Minibinder mutations against a Peptoniphilus sigma-70 family sigma factor

The target was a sigma-70 family RNA polymerase sigma factor from Peptoniphilus, possibly a single domain of it.

Target sequence: MVKKDLENIRADILNLKSMLRQLEWYQSIKYSVKSSTDFHAVRATGGKIYKDNIVEDIDELQYCISIRILKLLEKVNRAQIEIQKIGGIEACILERRYIEGMEWEEIGEELNYSISQVYKYHKNALKMIVKDSQ

Starting minibinder: MSEYKGLFHKPVRNYSSEELEAMIESLQENRRRFDRSGLPPGSYGYELRELFSDVYIAAARRELRARA

The two are predicted to dock like this:
Amino acid sequence: MVKKDLENIRADILNLKSMLRQLEWYQSIKYSVKSSTDFHAVRATGGKIYKDNIVEDIDELQYCISIRILKLLEKVNRAQIEIQKIGGIEACILERRYIEGMEWEEIGEELNYSISQVYKYHKNALKMIVKDSQ
Amino acid sequence: MSEYKGLFHKPVRNYSSEELEAMIESLQENRRRFDRSGLPPGSYGYELRELFSDVYIAAARRELRARA
């Protein structure tokens, strides 16, 4: 498990949620459009491309979203296995941050640590993850 | 992990109606398993499984309805 892969899980979740909002936008266009005449009138400019391909774009986007969810789930599952190998408080912090999606303040409150103690253990935990790649 | 092996690798259009119905049942069963397992509902593992099921079931049901 590369350290960057672990750190990027949260960003990957955000990117996935952005794709879900895009899917909802396409679906709202499909159900909100009245007739082909309304499509024609709206299409005086570059908007034509989006309207002519709405059904294909929705299907393609749903497929891409599904594949991305599976890849991200695989990454999260791999991270969980690697975290369990290191054990201790370091594993607890990594699990709460990257598997449960908790913020640093929440982690400190749950574990009864100051935020600077949480940061210290987190830094330690990342070193332990890199060691696992022998 | 292997709960999705061999399925979900192509668009819903490319599966038979029987396959789509079986996939919906499989996703619903996986969701019940996660609910019983104690996996925290806010965790990424739970959230991603929930999102996959919701997205795929909606797409599969829309396709089945279109074929009816």
């Amino acid at each position: 498990m590369v350290k960057k892969d672990l750190e990027n899980i949260r960003a990957d979740i955000l990117n996935l949620k952005s794709m879900l909002r895009q899917l909802e936008w396409y679906q709202s266009i499909k159900y909100s459009v009245k007739s082909s005449t309304d499509f024609h009138a709206v299409r005086a400019t570059g908007g034509k491309i989006y309207k002519d391909n709405i059904v294909e774009d929705i299907d393609e986007l749903q497929y891409c979203i599904s594949i991305r969810i599976l890849k991200l789930l695989e990454k999260v599952n791999r991270a969980q296995i690697e975290i369990q190998k290191i054990g201790g408080i370091e594993a607890c912090i990594l699990e709460r941050r990257y598997i449960e999606g908790m913020e640093w303040e929440e982690i400190g409150e749950e574990l009864n640590y100051s935020i600077s103690q949480v940061y210290k253990y987190h830094k330690n935990a990342l070193k332990m993850i890199v060691k696992d790649s022998q | 992990m292997s709960e999705y092996k061999g399925l979900f690798h192509k668009p819903v259009r490319n599966y038979s109606s029987e396959e789509l119905e079986a996939m919906i049942e499989s996703l619903q069963e996986n969701r019940r398993r996660f609910d019983r397992s104690g996996l925290p509902p806010g965790s990424y593992g739970y959230e991603l499984r929930e999102l996959f099921s919701d997205v795929y079931i909606a797409a599969a049901r829309r396709e089945l309805r279109a074929r009816a």

Every structure and binding outcome here came from computation, not experiment.

The first design, G45→N/R62→L, was predicted to strengthen binding. Both positions lay in the binder's second helix. G45 had only grazed the target, whereas asparagine supplied an amide that hydrogen-bonded to target N77. At 62, leucine packed against target Q27 and Y31, which arginine had merely brushed. Either gain could have mattered, and both mutations were carried forward in the new parent, the design to beat.

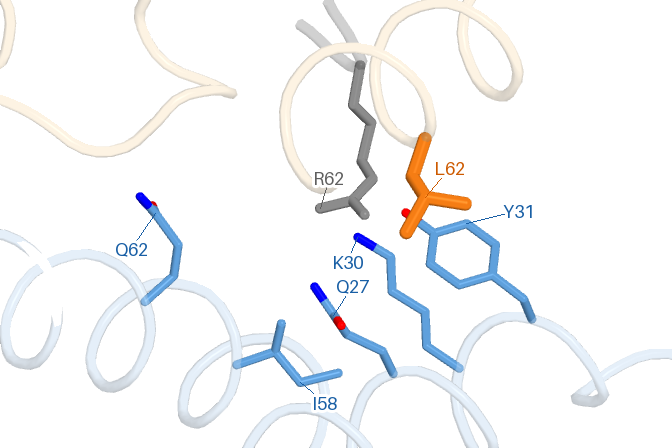
R62→L with target Q27, K30, Y31, I58 and Q62, showing the old side chain in gray, the new one in orange and the target in blue. The close-ups each come from a single predicted structure, whose polar contacts are dashed; only those that persist from model to model count as bonds in the text.

L48→A/E63→P was expected to hurt badly, and the binder could not be placed with confidence. L48, in the second helix, had nestled among target I13, I69, L72 and L73, a hydrophobic patch that alanine was probably too small to fill. E63 had hardly touched target Y31, but proline could have distorted the same helix.

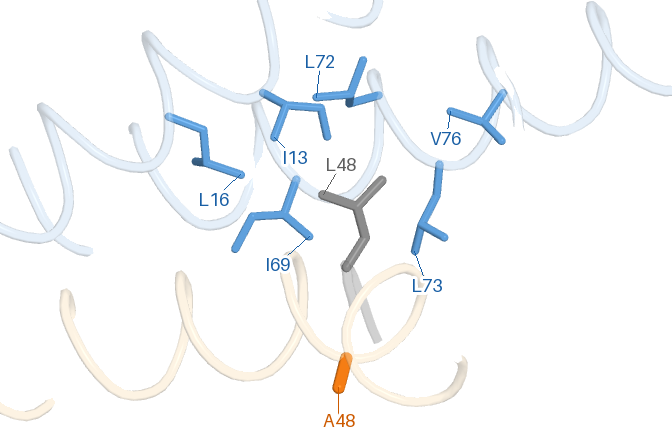
L48→A laid onto the parent's pose, with target I13, I69, L72 and L73.

With Y4→K/V12→S, both in the binder's N-terminal loop, predicted affinity fell. Y4 had packed on target L70, while lysine found no steady partner, and serine grazed target Q62 just as valine had. Binder H9 and P11 lost their contacts with target Y63, and F52 lost target S66, although R65 gained target Y31. The loop may have loosened without its aromatic ring.

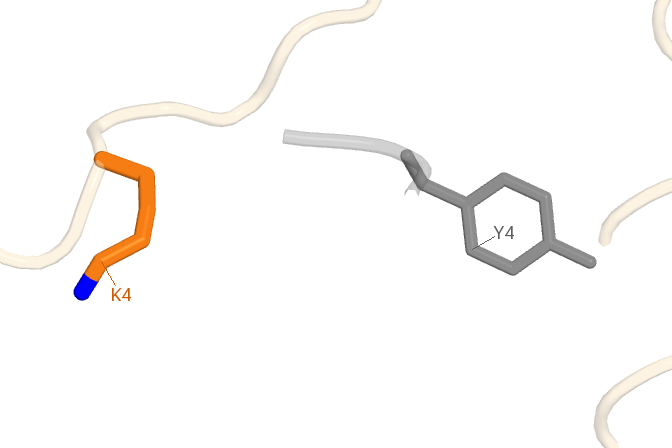
Y4→K, with the parent laid onto the new pose and no target residue close enough to draw.

Y44→L/V55→I was predicted to weaken binding greatly. In the second helix, Y44 had packed against target I9, R10, I13, V76, Y98, I99 and G101. Leucine kept the backbone hydrogen bond to target I99 but packed only on I13, V76 and I99, suggesting that it underfilled the pocket. Further along, isoleucine at 55 traded valine's contacts with target Q62 and I65 for L20, which may also have contributed.

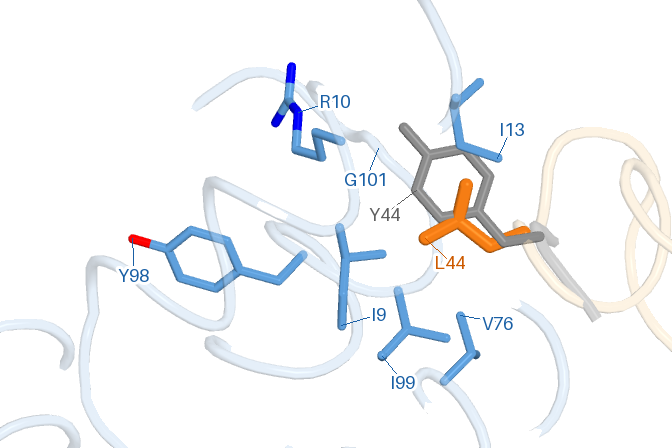
Y44→L with target I9, R10, I13, V76, Y98, I99 and G101.

R33→N, in the binder's first helix, was predicted to be harmless, leaving binding about the same. Neither side chain held a steady contact with the target. Binder M1 picked up target E74 and P11 picked up target D59, to no evident benefit, and the parent was kept.

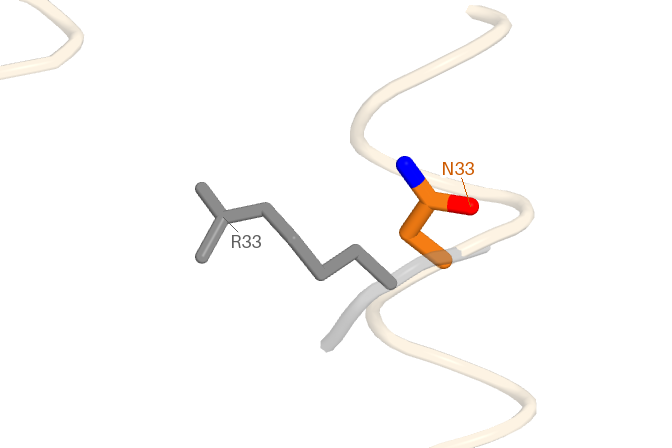
R33→N, with no target residue close enough to draw.

Y44→L/L62→Q lowered predicted affinity. Leucine again covered only part of the tyrosine's pocket, this time without the backbone bond to target I99. Glutamine replaced the packing at 62 with a hydrogen bond to target Y31. Binder L51 gained target L16 and I69, but the salt bridge from E47 to target K17 disappeared, as did contacts from L48 to target I13 and from Y56 to target S66. The helix seemed to sit differently, though neither mutation could be singled out.

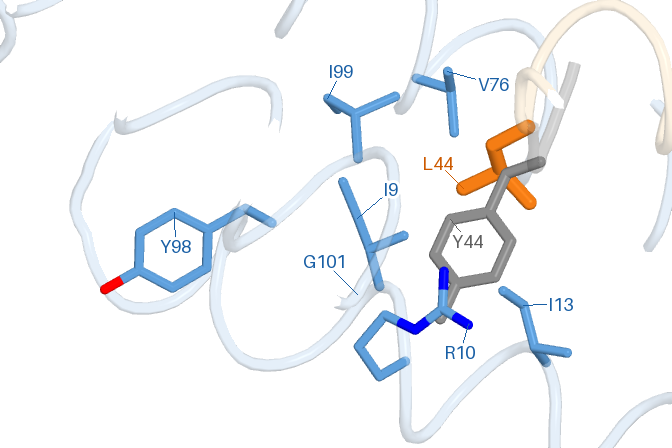
Y44→L with the surrounding target residues, including I13, V76, Y98 and I99.

V12→A/L62→Q was expected to hurt. Alanine lost the faint contact that loop residue V12 had made with target Q62. The binder's new glutamine only skimmed target Y31, I58 and Q62, so leucine's packing was given up with no hydrogen bond in return, a plausible source of the loss.

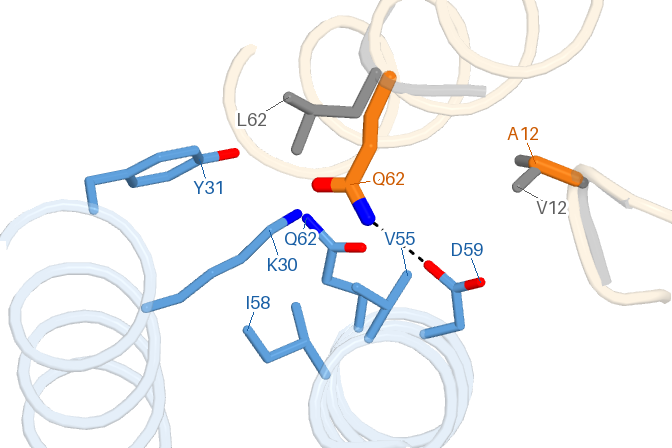
L62→Q and V12→A, with the parent laid onto the new pose, near target Y31, I58, D59 and Q62.

For E50→R/L62→Q, predicted affinity was essentially unchanged, and the parent stayed. Position 50, in the second helix, had no steady target partner with either charge. Glutamine at 62 just reached target K30, and binder E47 lost its salt bridge to target K17. The contacts did not explain why these losses cost so little.

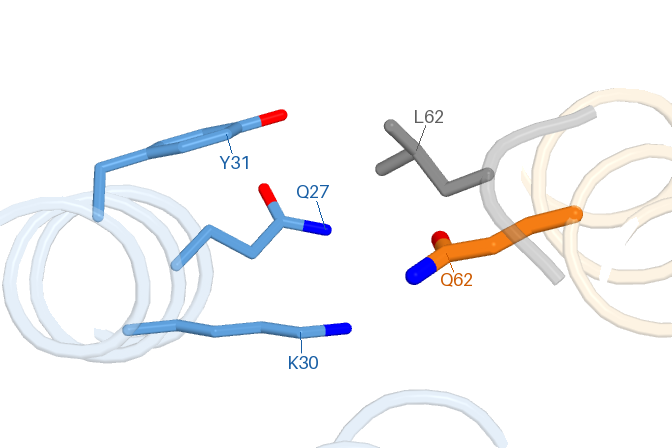
L62→Q with target Q27, K30 and Y31.

Y44→R/L62→A was predicted to be very harmful, and no reliable binding pose emerged. Arginine would have brought a positive charge into the tyrosine's largely hydrophobic pocket, close to target R10, while alanine would have offered target Q27 and Y31 little to pack against. The pocket was the likelier problem, but the mutations were not separated.

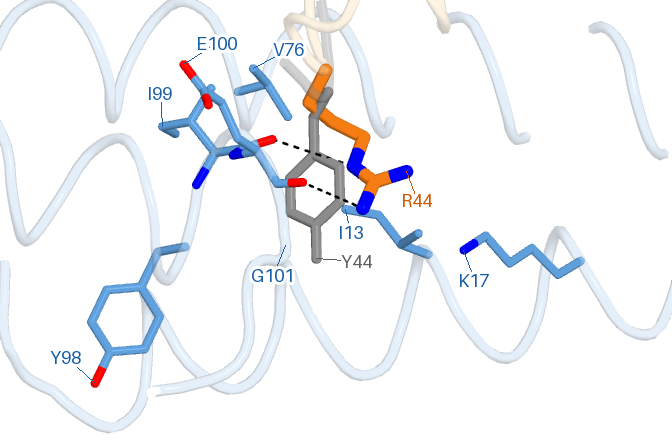
Y44→R with target I13, K17, V76, Y98, I99, E100 and G101.

L62→Q on its own was predicted to weaken binding. Glutamine hydrogen-bonded to target Y31 in place of leucine's packing on target Q27 and Y31, apparently a poor exchange in this parent. The mutation could therefore have accounted for some of the earlier losses alongside Y44→L and V12→A.

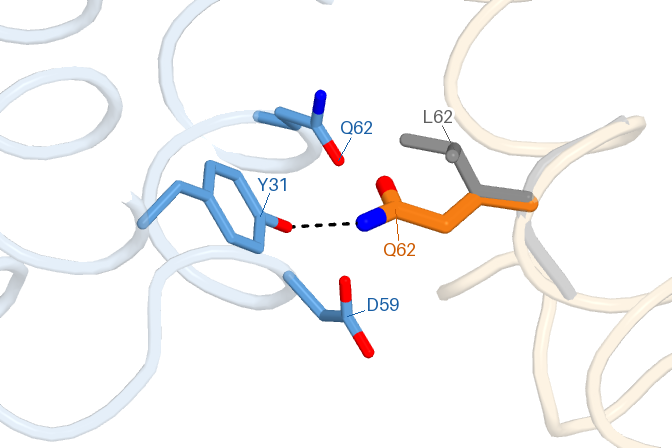
L62→Q, with the parent laid onto the new pose, near target Y31, D59 and Q62.

Y4→I/F52→T sent predicted affinity sharply down and left the binder's position uncertain. F52, in the second helix, had covered target S66, I69 and L70, and Y4 had met L70 from the loop. Both rings gave way to smaller, β-branched side chains, which probably left this hydrophobic stretch poorly covered. Threonine also tends to be a weak helix former.

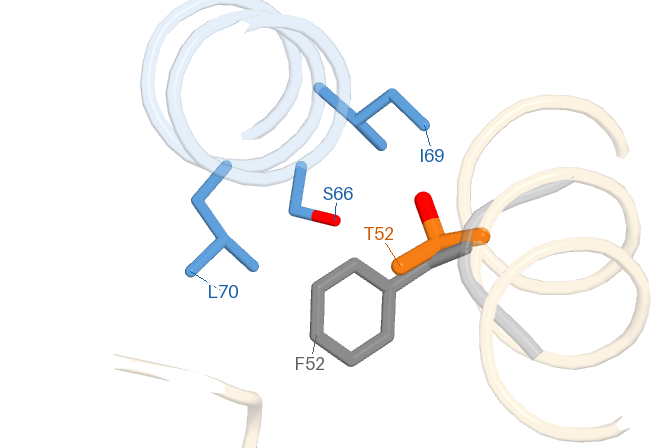
F52→T laid onto the parent's pose, with target S66, I69 and L70.

H9→N/K10→P was expected to hurt severely, with no dependable model of the complex. In the binder's loop, H9 had made a backbone hydrogen bond to target Y63, which K10 touched only lightly. Proline restricts the backbone and could have pulled that bond out of line, although this design alone could not assign the blame.

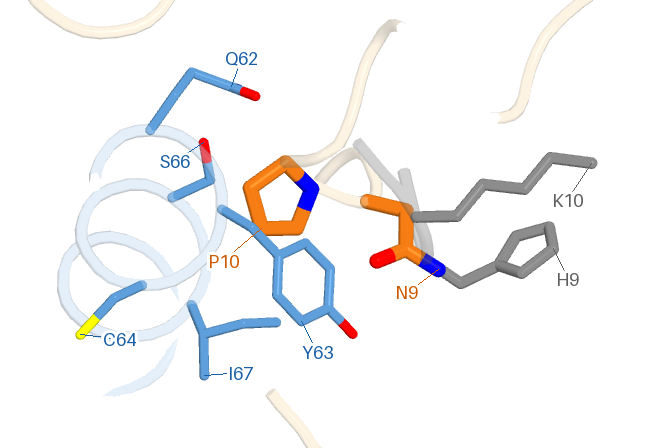
K10→P and H9→N laid onto the parent's pose, with target Q62, Y63, S66 and I67.

L7→K/H9→N was predicted to be helpful. Asparagine preserved the backbone bond to target Y63, which pointed to proline as the trouble in the previous design. Position 7 had no steady target contact before or after, though lysine may have suited an exposed loop better than leucine. Binder P11 gained packing on target D59, but the contacts did little to explain the improvement. Both mutations joined the parent.

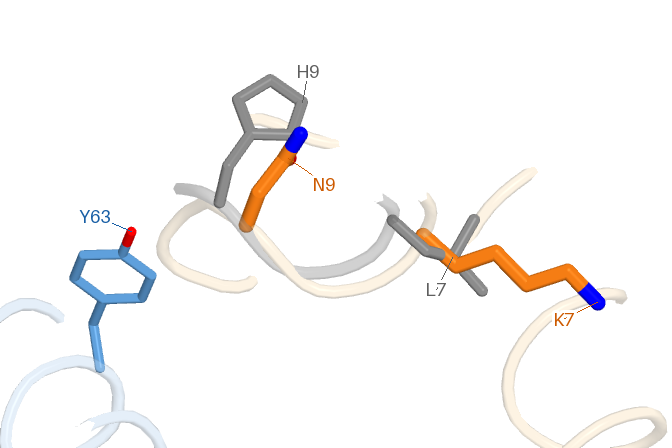
H9→N and L7→K with target Y63.

P11→N/E63→I was predicted to weaken binding drastically, and the binder no longer settled into a trustworthy pose. P11 had packed on target D59 and Y63, and its rigid ring may also have shaped the loop. Replacing binder E63 removed a negative charge close to target D59, but any relief from repulsion was evidently outweighed.

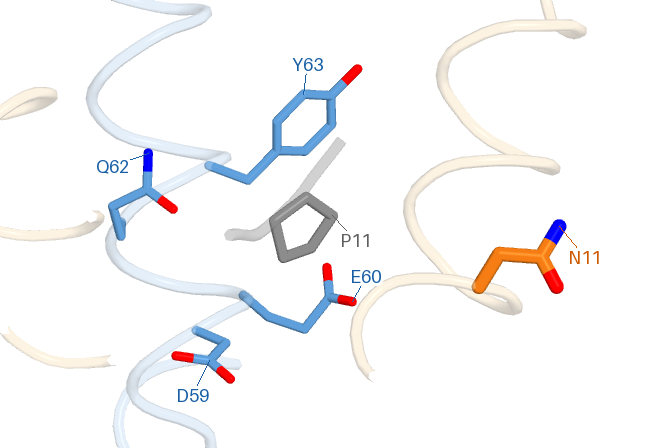
P11→N laid onto the parent's pose, with target D59, E60, Q62 and Y63.

With K10→R/L48→D, predicted affinity dropped steeply and the arrangement of the complex became uncertain. K10→R was a conservative change at a loop position that only brushed target Y63. Aspartate at 48 was the stronger suspect, since it would have put a short, charged side chain among target I13, I69, L72 and L73.

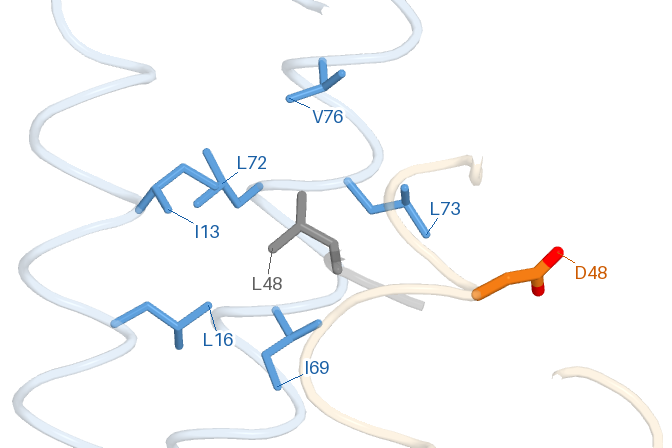
L48→D laid onto the parent's pose, with target I13, I69, L72 and L73.

V12→A alone was predicted to be neutral and was not kept. Valine had grazed target D59 and Q62, and alanine still grazed Q62. This loop side chain seemed to contribute little.

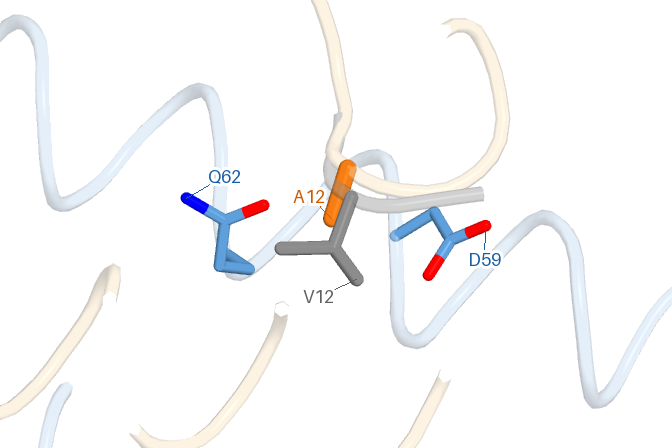
V12→A with target D59 and Q62.

L62→Q, now in the parent carrying K7 and N9, was predicted to strengthen binding. Glutamine again exchanged packing on target Q27 and Y31 for a hydrogen bond to Y31. Elsewhere, binder Y4 gained target L73 and P11 lost target D59. The same bond had formed when this mutation was expected to hurt, so it could not explain the reversal, which may have depended on the altered loop. This design became the parent.

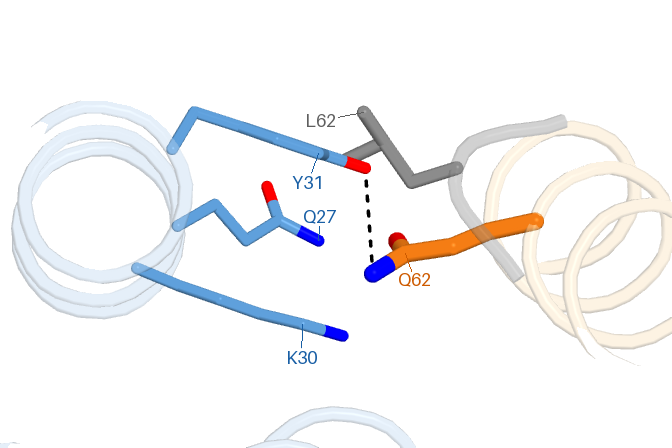
L62→Q with target Q27, K30 and Y31.

Y4→L was predicted to be harmful. Tyrosine had spanned target L70 and L73, whereas leucine reached only L70. Binder N45 also lost its packing on target L73, and a new salt bridge from binder K5 to target E74 did not compensate. The ring's reach appeared to matter beyond hydrophobicity alone, and Y4 stayed.

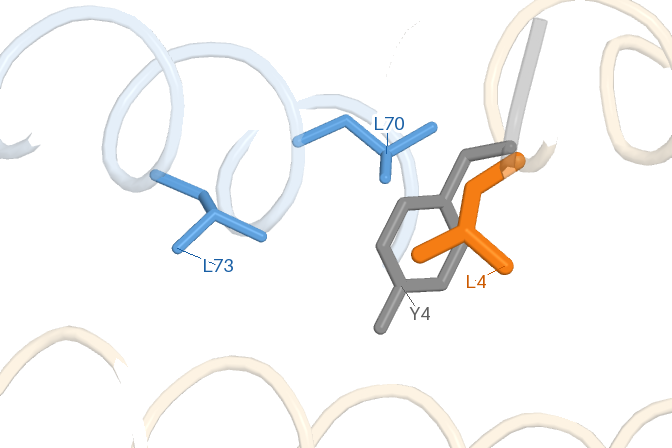
Y4→L with target L70 and L73.

The best design carried L7→K/H9→N/G45→N/R62→Q relative to the start. It was predicted to bind far more strongly, with a confidently modelled interface.

Final sequence: MSEYKGKFNKPVRNYSSEELEAMIESLQENRRRFDRSGLPPGSYNYELRELFSDVYIAAARQELRARA

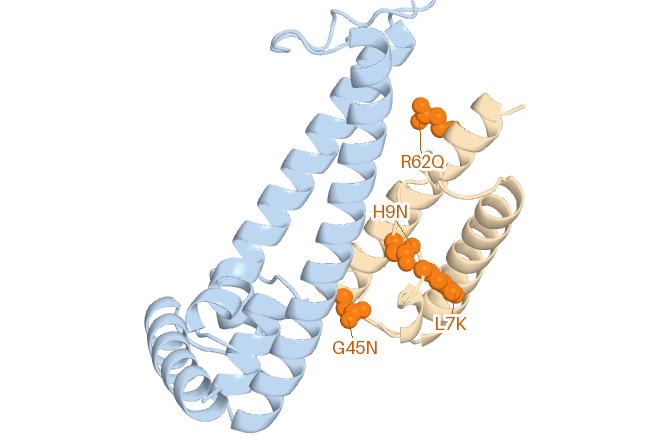
The whole final complex, with the target in pale blue, the binder in pale orange and side chains that differ from the start as orange spheres.

Overall, the predictions favored large hydrophobic side chains along the binder's second helix: tyrosine at 44 in the pocket around target I13, V76, Y98 and I99, leucine at 48 against target I13, I69, L72 and L73, and phenylalanine at 52 over target S66, I69 and L70. Every design that shrank these residues or gave them a charge was predicted to bind less well, though each included a second mutation. Around this core, the best model had polar partners for the target's polar residues, with binder N45 meeting target N77, E47 meeting K17 and R13 meeting D59. Glutamine at 62, facing target Y31, beat leucine only after the loop had changed.

In the loop, the predictions favored tyrosine at 4 across target L70 and L73, a backbone hydrogen bond from position 9 to target Y63, and proline at 11 against that same ring. Binder positions 12, 33 and 50 appeared more tolerant. The changes to avoid, on these predictions, were smaller or charged residues in the hydrophobic core, loss of the rings at 4 and 11, and new prolines at 10 or within the second helix.